Client: My target is UPF0125 protein PCNPT3_07540 from Alteromonadales: MSEMIDIEVVYGLPHKQVLLSVSVPEGSSIEQSLHLSGITQHFPQIIISEAKVGIFSRIEKLDYTLKAGDRIEIYRPLTADPKEMRKLRAAKMAQKNK

My starting minibinder has 92 residues: SLEAEYERLKKVVEEFKELAKKEGDKKSEEQAEKIIKLIEKGASFEEIKENVYKLIYISAALAKKNEEVDEHLIIIQNLLLPVLIRVQQLNQ

A model of the two together, with the target as the first chain:
């Protein structure tokens, strides 16, 4: 039987965060493991083949071979959108100026 | 552990600070240093998160011209998530 390794997958939006524990065959890539994890059932907008990913704060390629205990991090784009930052400034200004 | 997650976040912010320093972007460098100090003194998750978003805003122009800066900011933003998860576990 193939040896299995335990890994994690983490992804989140401001209102919904998921951490999945997944057993995958030894030698599995990040891409294979993301498909096995079911993360797209939680977040259908994730296109795995295009995802920016990393292992413990290090950006990695989708073909990276996982080690036991690795955590796959799916990185969402920066929220430096002027609209999002305007919300943050407005909330802070409302507290101060009421 | 929560400490390990904060140490990972701090390390990436320290790397970002050095990139900002090399680029001569003093506001980005100072905001990064503020976040580092907040982590070291055990500030609340909410205060650290607010300052991370300020860093992203302050550093937007730098990120457009320097891909390594852009990648560090992406990682910093996303490392808030495992920190949040650990904070929520401790509040149980």
């Amino acid at each position: 039987m193939s040896e299995m390794i335990d890994i994690e997958v983490v992804y989140g939006l401001p209102h919904k965060q998921v951490l999945l524990s997944v057993s995958v065959p030894e030698g599995s890539s990040i891409e294979q493991s993301l498909h096995l994890s079911g993360i797209t059932q939680h977040f259908p907008q994730i296109i795995i083949s295009e995802a920016k990913v990393g292992i413990f704060s290090r950006i990695e390629k989708l073909d990276y071979t996982l080690k036991a205990g690795d955590r796959i991090e799916i990185y969402r784009p920066l929220t430096a959108d002027p609209k999002e930052m305007r919300k943050l400034r407005a909330a802070k200004m409302a507290q101060k100026n009421k | 552990s929560l400490e390990a997650e904060y140490e990972r976040l701090k390390k990436v912010v320290e790397e970002f600070k050095e990139l900002a320093k090399k680029e001569g972007d003093k506001k980005s460098e100072e905001q990064a240093e503020k976040i580092i100090k907040l982590i070291e003194k055990g500030a609340s998750f909410e205060e650290i998160k607010e300052n991370v978003y300020k860093l992203i805003y302050i550093s937007a122009a730098l990120a457009k011209k320097n891909e390594e800066v852009d990648e560090h900011l992406i990682i910093i933003q996303n490392l808030l998530l495992p920190v949040l998860i650990r904070v929520q576990q401790l509040n149980q």

How does it sit?

Consultant: I'll give binder residues by position and reserve names like Y75 for the target. Binder helix 4 lies across the target's strands and its loop from Y75 to T79. Helix 1 reaches F56 and R71, while helix 3 meets L78, A80 and residues beyond. All structures and outcomes here are computed, with none measured experimentally.

Client: The first mutant has I to V at position 75, which rests against S57, I59 and Y75. Is predicted binding preserved, improved or reduced?

Consultant: Greatly improved, making this the current lead. Valine keeps those neighbours with one carbon less, so it probably fits a tight space more comfortably.

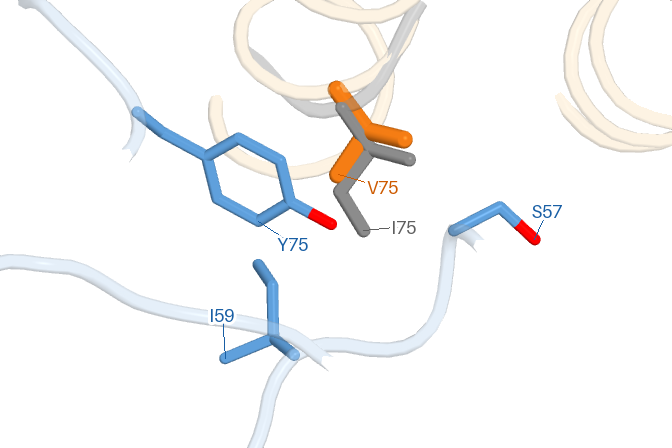
I to V at position 75, with the old side chain gray, the new one orange, and target S57, I59 and Y75 blue. These views use one predicted model apiece and draw its polar contacts as dashes; only those that persist from model to model count as bonds in the text.

Client: Next come E to K at position 5, Y to F at 57 and N to S at 78. The originals respectively pair with R71, touch M85, and lie against Y75 while hydrogen-bonding to R76's backbone. Claim: predicted binding beats the current lead. Agree or disagree?

Consultant: Disagree; it's far worse, and no reliable pose emerges. Placing lysine near R71 or shortening the backbone-binding side chain could be responsible.

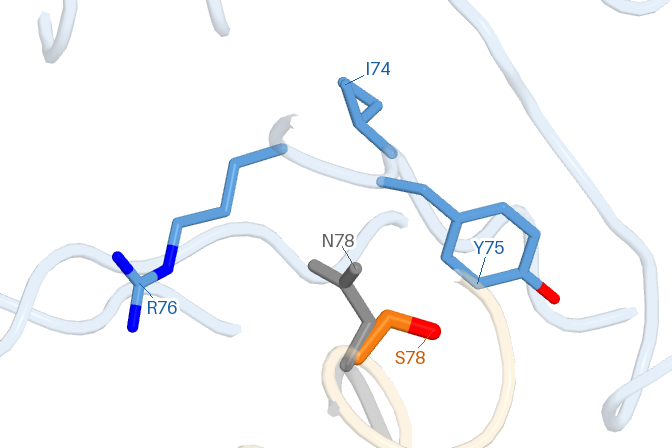
N to S at position 78, overlaid on the earlier pose, with target I74, Y75 and R76.

Client: Take Y to F at position 53, D to K at 70 and E to D at 71. Position 53 grazes R76, T79, E84 and L88, 70 brushes L78, and 71 meets I59. Is the binder expected to attach better?

Consultant: Yes, and it becomes the current lead. Phenylalanine meets D81 and E84, lysine still brushes L78, and aspartate adds a salt bridge to K52. That pairing may help, though its contribution isn't isolated.

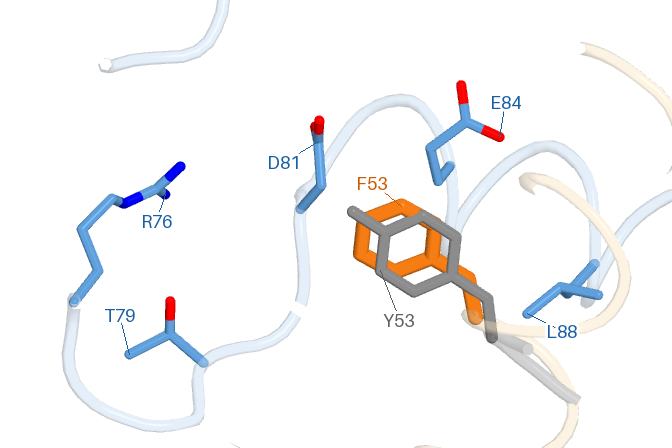
Y to F at position 53, with target R76, D81 and E84.

Client: What is predicted for D to E at position 71, V to I at 75 and L to F at 81? The aspartate pairs with K52, the valine meets S57, I59 and Y75, and the leucine covers V10, Y11 and Q17.

Consultant: Much weaker binding. Positions 71 and 75 keep their partners, while phenylalanine shifts to G12, L13 and Q17. Undoing the favorable valine probably contributes.

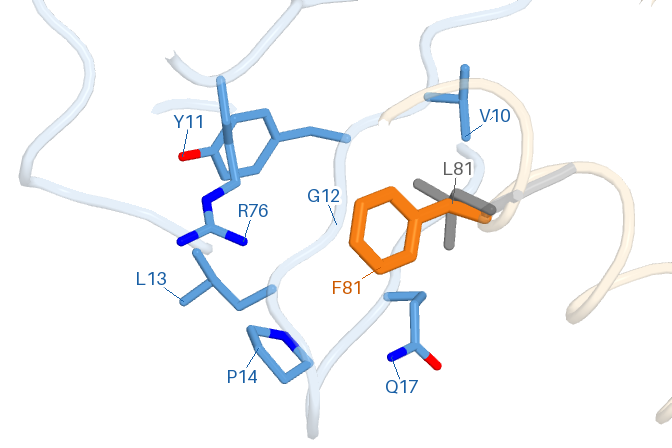
L to F at position 81, with target V10, G12, L13 and Q17.

Client: Position 78 touches Y75 and bonds to R76's backbone. Would you agree that N to Q there improves modelled binding?

Consultant: No, it's far worse. Glutamine stays against Y75 but bonds to V10's backbone instead. Its extra carbon seems to carry the amide past its original partner.

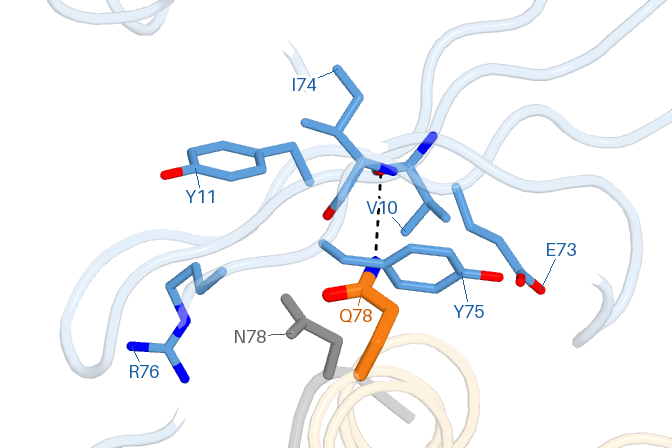
N to Q at position 78, with target V10, Y75 and R76.

Client: With K to A at position 49, which only skims E84, is attachment predicted to improve?

Consultant: No, it attaches less well. Alanine has no lasting contact, position 46 gains a salt bridge to K92, and M85 trades position 57 for 53. Losing positive charge near E84 may matter, but the contacts give no clear explanation.

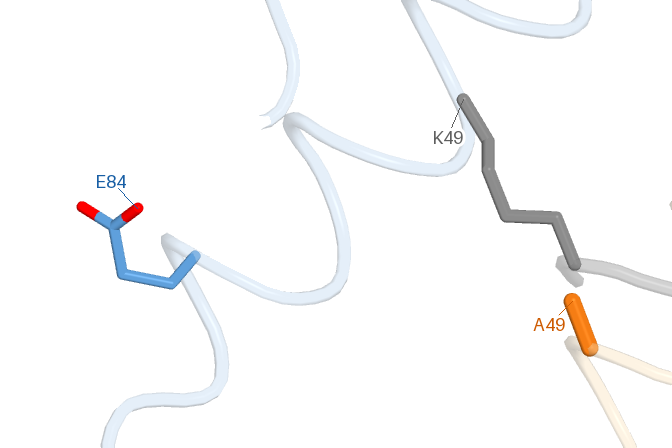
K to A at position 49, with target E84.

Client: Combine that substitution with D to E at position 71, beside K52 and I59, and Q to R at 89, which has no regular partner. How does computed binding respond?

Consultant: It drops sharply. Alanine again sits free, glutamate loses the K52 bridge, and arginine just grazes L19. The drop exceeds that for alanine alone, suggesting a cost from one or both additions.

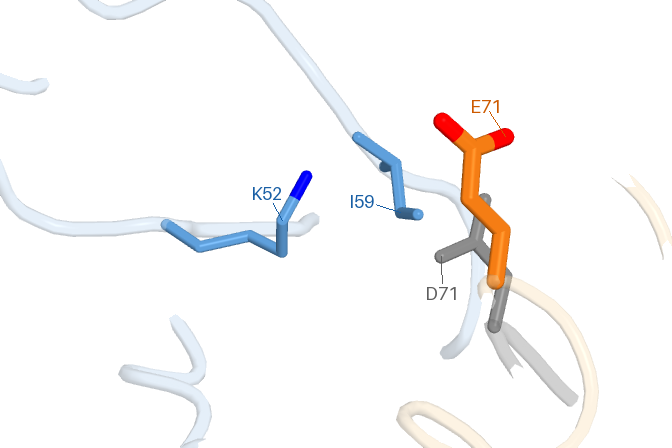
D to E at position 71, with target K52 and I59.

Client: Claim: V to L at position 12, in light contact with S57, gives a better predicted binder. Agree?

Consultant: Disagree; it's much worse. Leucine touches S57 just as lightly, so the contacts don't explain it. The larger side chain might disturb the binder's own packing.

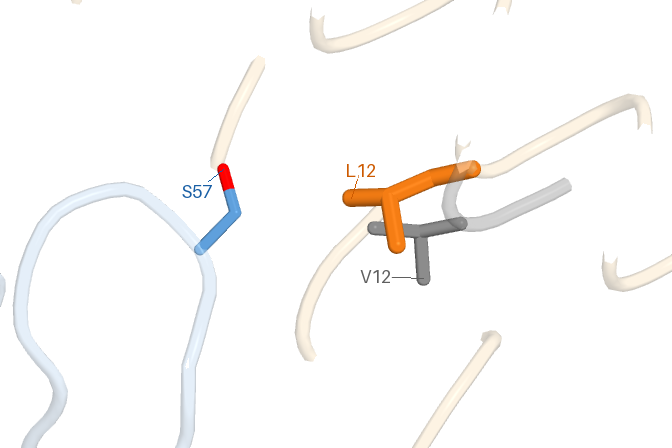
V to L at position 12, with target S57.

Client: Consider K to T at position 11, Y to E at 57 and L to T at 81. The first has no stable contact, the second meets M85, and the third covers V10, Y11 and Q17. Is better attachment expected?

Consultant: Yes, far better, and this becomes the current lead. Position 11 brushes R58, 57 brushes A80, and 81 sits against G12 and Q17. Positions 84 and 85 also gain Q17, so the smaller threonine may let helix 4 settle closer, though any of the substitutions could contribute.

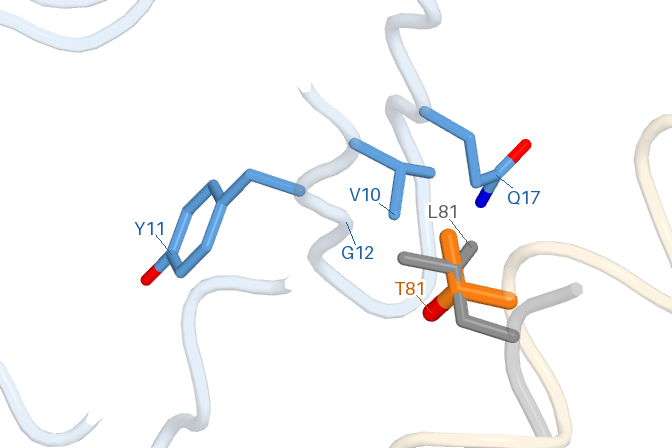
L to T at position 81, with target V10, Y11, G12 and Q17.

Client: Now L to K at position 73, Q to R at 77 and I to Q at 85. Both 73 and 77 touch L78, 77 bonds to the backbone of R76, P77 and T79, and 85 meets Q17 and L19. What happens to predicted binding?

Consultant: It falls steeply, leaving no trustworthy pose. Replacing two hydrophobic side chains and a backbone-binding amide probably removes too much at once.

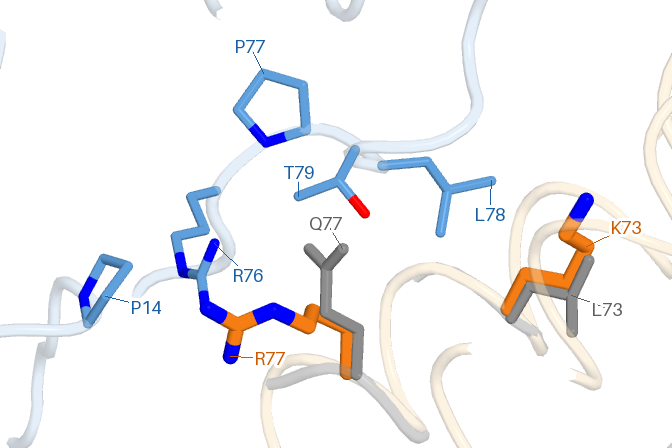
Q to R at position 77 and L to K at 73, overlaid on the earlier pose, with target R76 through T79.

Client: Suppose I claim that N to Y at position 78, the partner of Y75 and R76's backbone, improves modelled binding.

Consultant: I disagree; it's far worse. The ring reaches V10, E73 and Y75, but positions 77 and 78 both lose their bonds to R76. Added packing apparently cannot replace them.

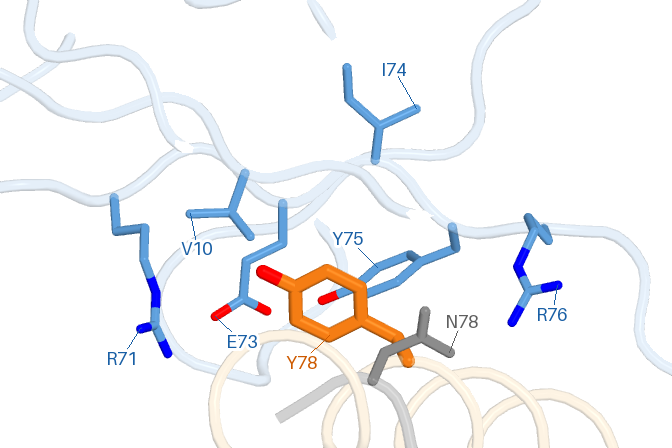
N to Y at position 78, with target V10, E73, Y75 and R76.

Client: Try I to L at position 35, K to E at 64 and D to N at 71. Only 71 consistently touches the target, at K52 and I59. Is predicted attachment stronger?

Consultant: No, about as before, so the current lead stays. Positions 35 and 64 remain uninvolved. Asparagine keeps I59 and hydrogen-bonds to K52, suggesting a neutral partner can serve there.

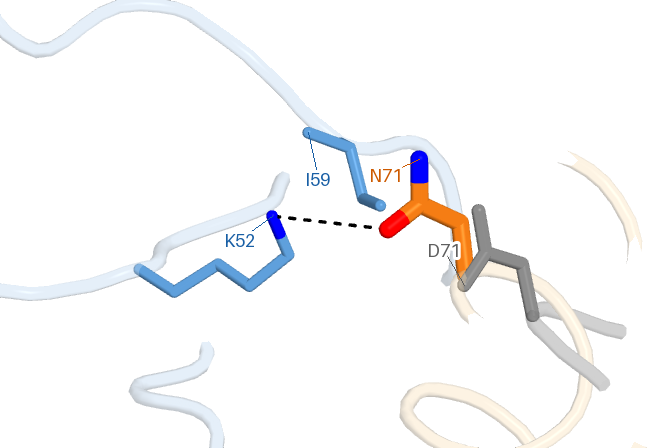
D to N at position 71, with target K52 and I59.

Client: Is computed binding preserved, improved or reduced by E to D at position 5, which pairs with R71, plus E to K at 30 and K to G at 64, both without steady contacts?

Consultant: Preserved, and the mutant isn't carried forward. The shorter acid still bridges to R71 and the others stay off the interface, which probably explains the tolerance.

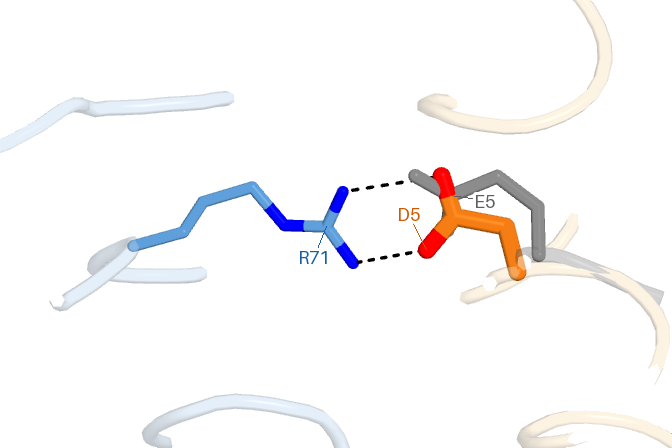
E to D at position 5, with target R71.

Client: Claim: I to W at position 74, nestled among K52, Y75 and L78, strengthens predicted binding. Agree or disagree?

Consultant: Disagree; it's much weaker. Tryptophan leaves L78, reaches P77 and bonds to R76's backbone, while position 77 loses its own bond there. The bulky ring probably disrupts the fit against this loop.

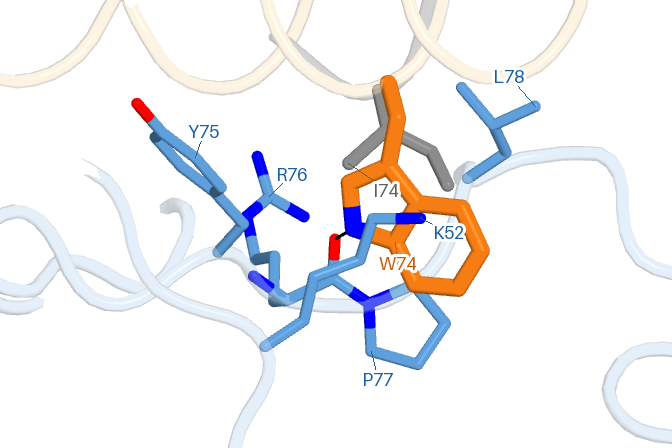
I to W at position 74, with target K52 and Y75 through L78.

Client: What about F to Y at position 53, K to L at 70 and Q to K at 88? In the current lead they respectively graze T79, pair with D81 and brush Q17. Is tighter attachment expected?

Consultant: No, about the same, so the current lead stands. Tyrosine hydrogen-bonds to R76, leucine meets L78, and lysine hydrogen-bonds to Q17. These gains may offset the lost salt bridge.

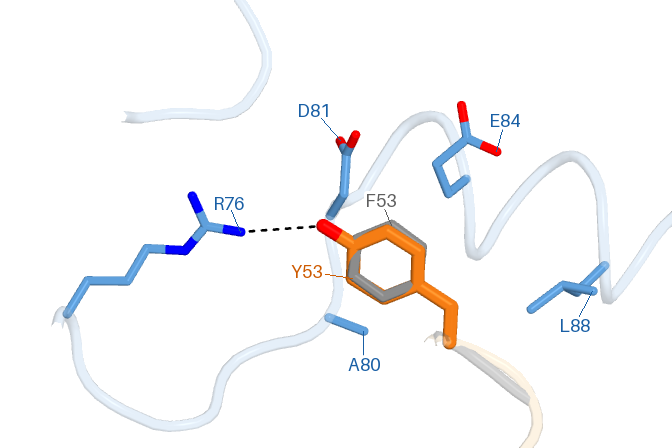
F to Y at position 53, with the old binder overlaid on the new pose near target R76, A80, D81 and E84.

Client: How does modelled binding change with D to I at position 71, L to I at 73 and Q to E at 77? Their main partners are K52, L78 and the loop backbone, respectively.

Consultant: It's reduced. Position 73 keeps L78, but the K52 bridge disappears. Glutamate gains a salt bridge to R76 yet loses the backbone bonds to R76 and P77, plausibly because it lacks glutamine's hydrogen-bond donor.

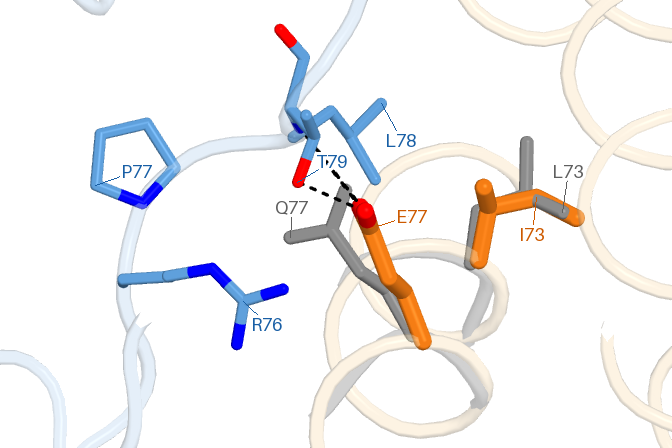
Q to E at position 77 and L to I at 73, with target R76 through T79.

Client: Take E to P at position 15, E to V at 57 and L to Y at 73. The originals pair with R58, skim A80 and lean on L78. Would you agree that predicted binding improves?

Consultant: No, it's far worse. Proline and valine make no lasting contacts, tyrosine keeps L78, and position 77 loses its bond to R76. Proline may also distort helix 1, though the effects can't be separated.

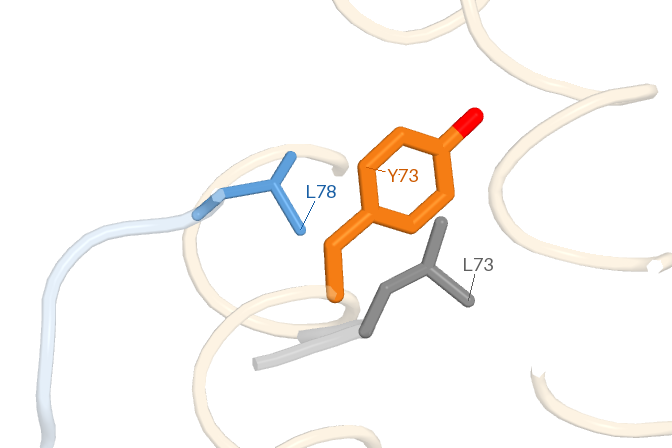
L to Y at position 73, with target L78.

Client: Which design ranks best overall?

Consultant: The current lead, predicted to bind far better than the start. It carries threonine at positions 11 and 81, phenylalanine at 53, glutamate at 57, lysine at 70, aspartate at 71 and valine at 75.

Its sequence is: SLEAEYERLKTVVEEFKELAKKEGDKKSEEQAEKIIKLIEKGASFEEIKENVFKLIEISAALAKKNEEVKDHLIVIQNLLTPVLIRVQQLNQ

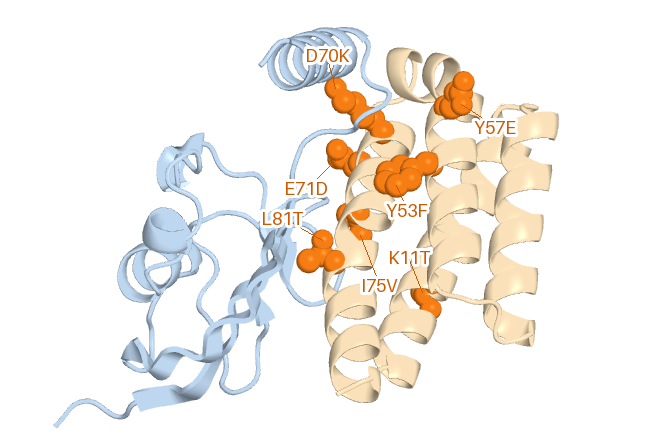
The final complex, with the target pale blue, the binder pale orange and side chains that differ from the start as orange spheres.

Client: What does this target want from a binder?

Consultant: The predictions favor a closely fitting helix 4, with glutamine at position 77 and asparagine at 78 bonding to the target's loop backbone. Around them they favor modest hydrophobic side chains: leucine at 73, isoleucine at 74 and 85, and especially valine at 75.

Evidence from combined substitutions is less direct, but points to a small residue at position 81, a short polar partner for K52 at 71, and acids at 5 and 15 facing R71 and R58. The predictions also favor keeping valine at 12 and lysine at 49, and avoiding extra bulk at 74, 75, 78 and probably 81, or anything that displaces the backbone hydrogen bonds.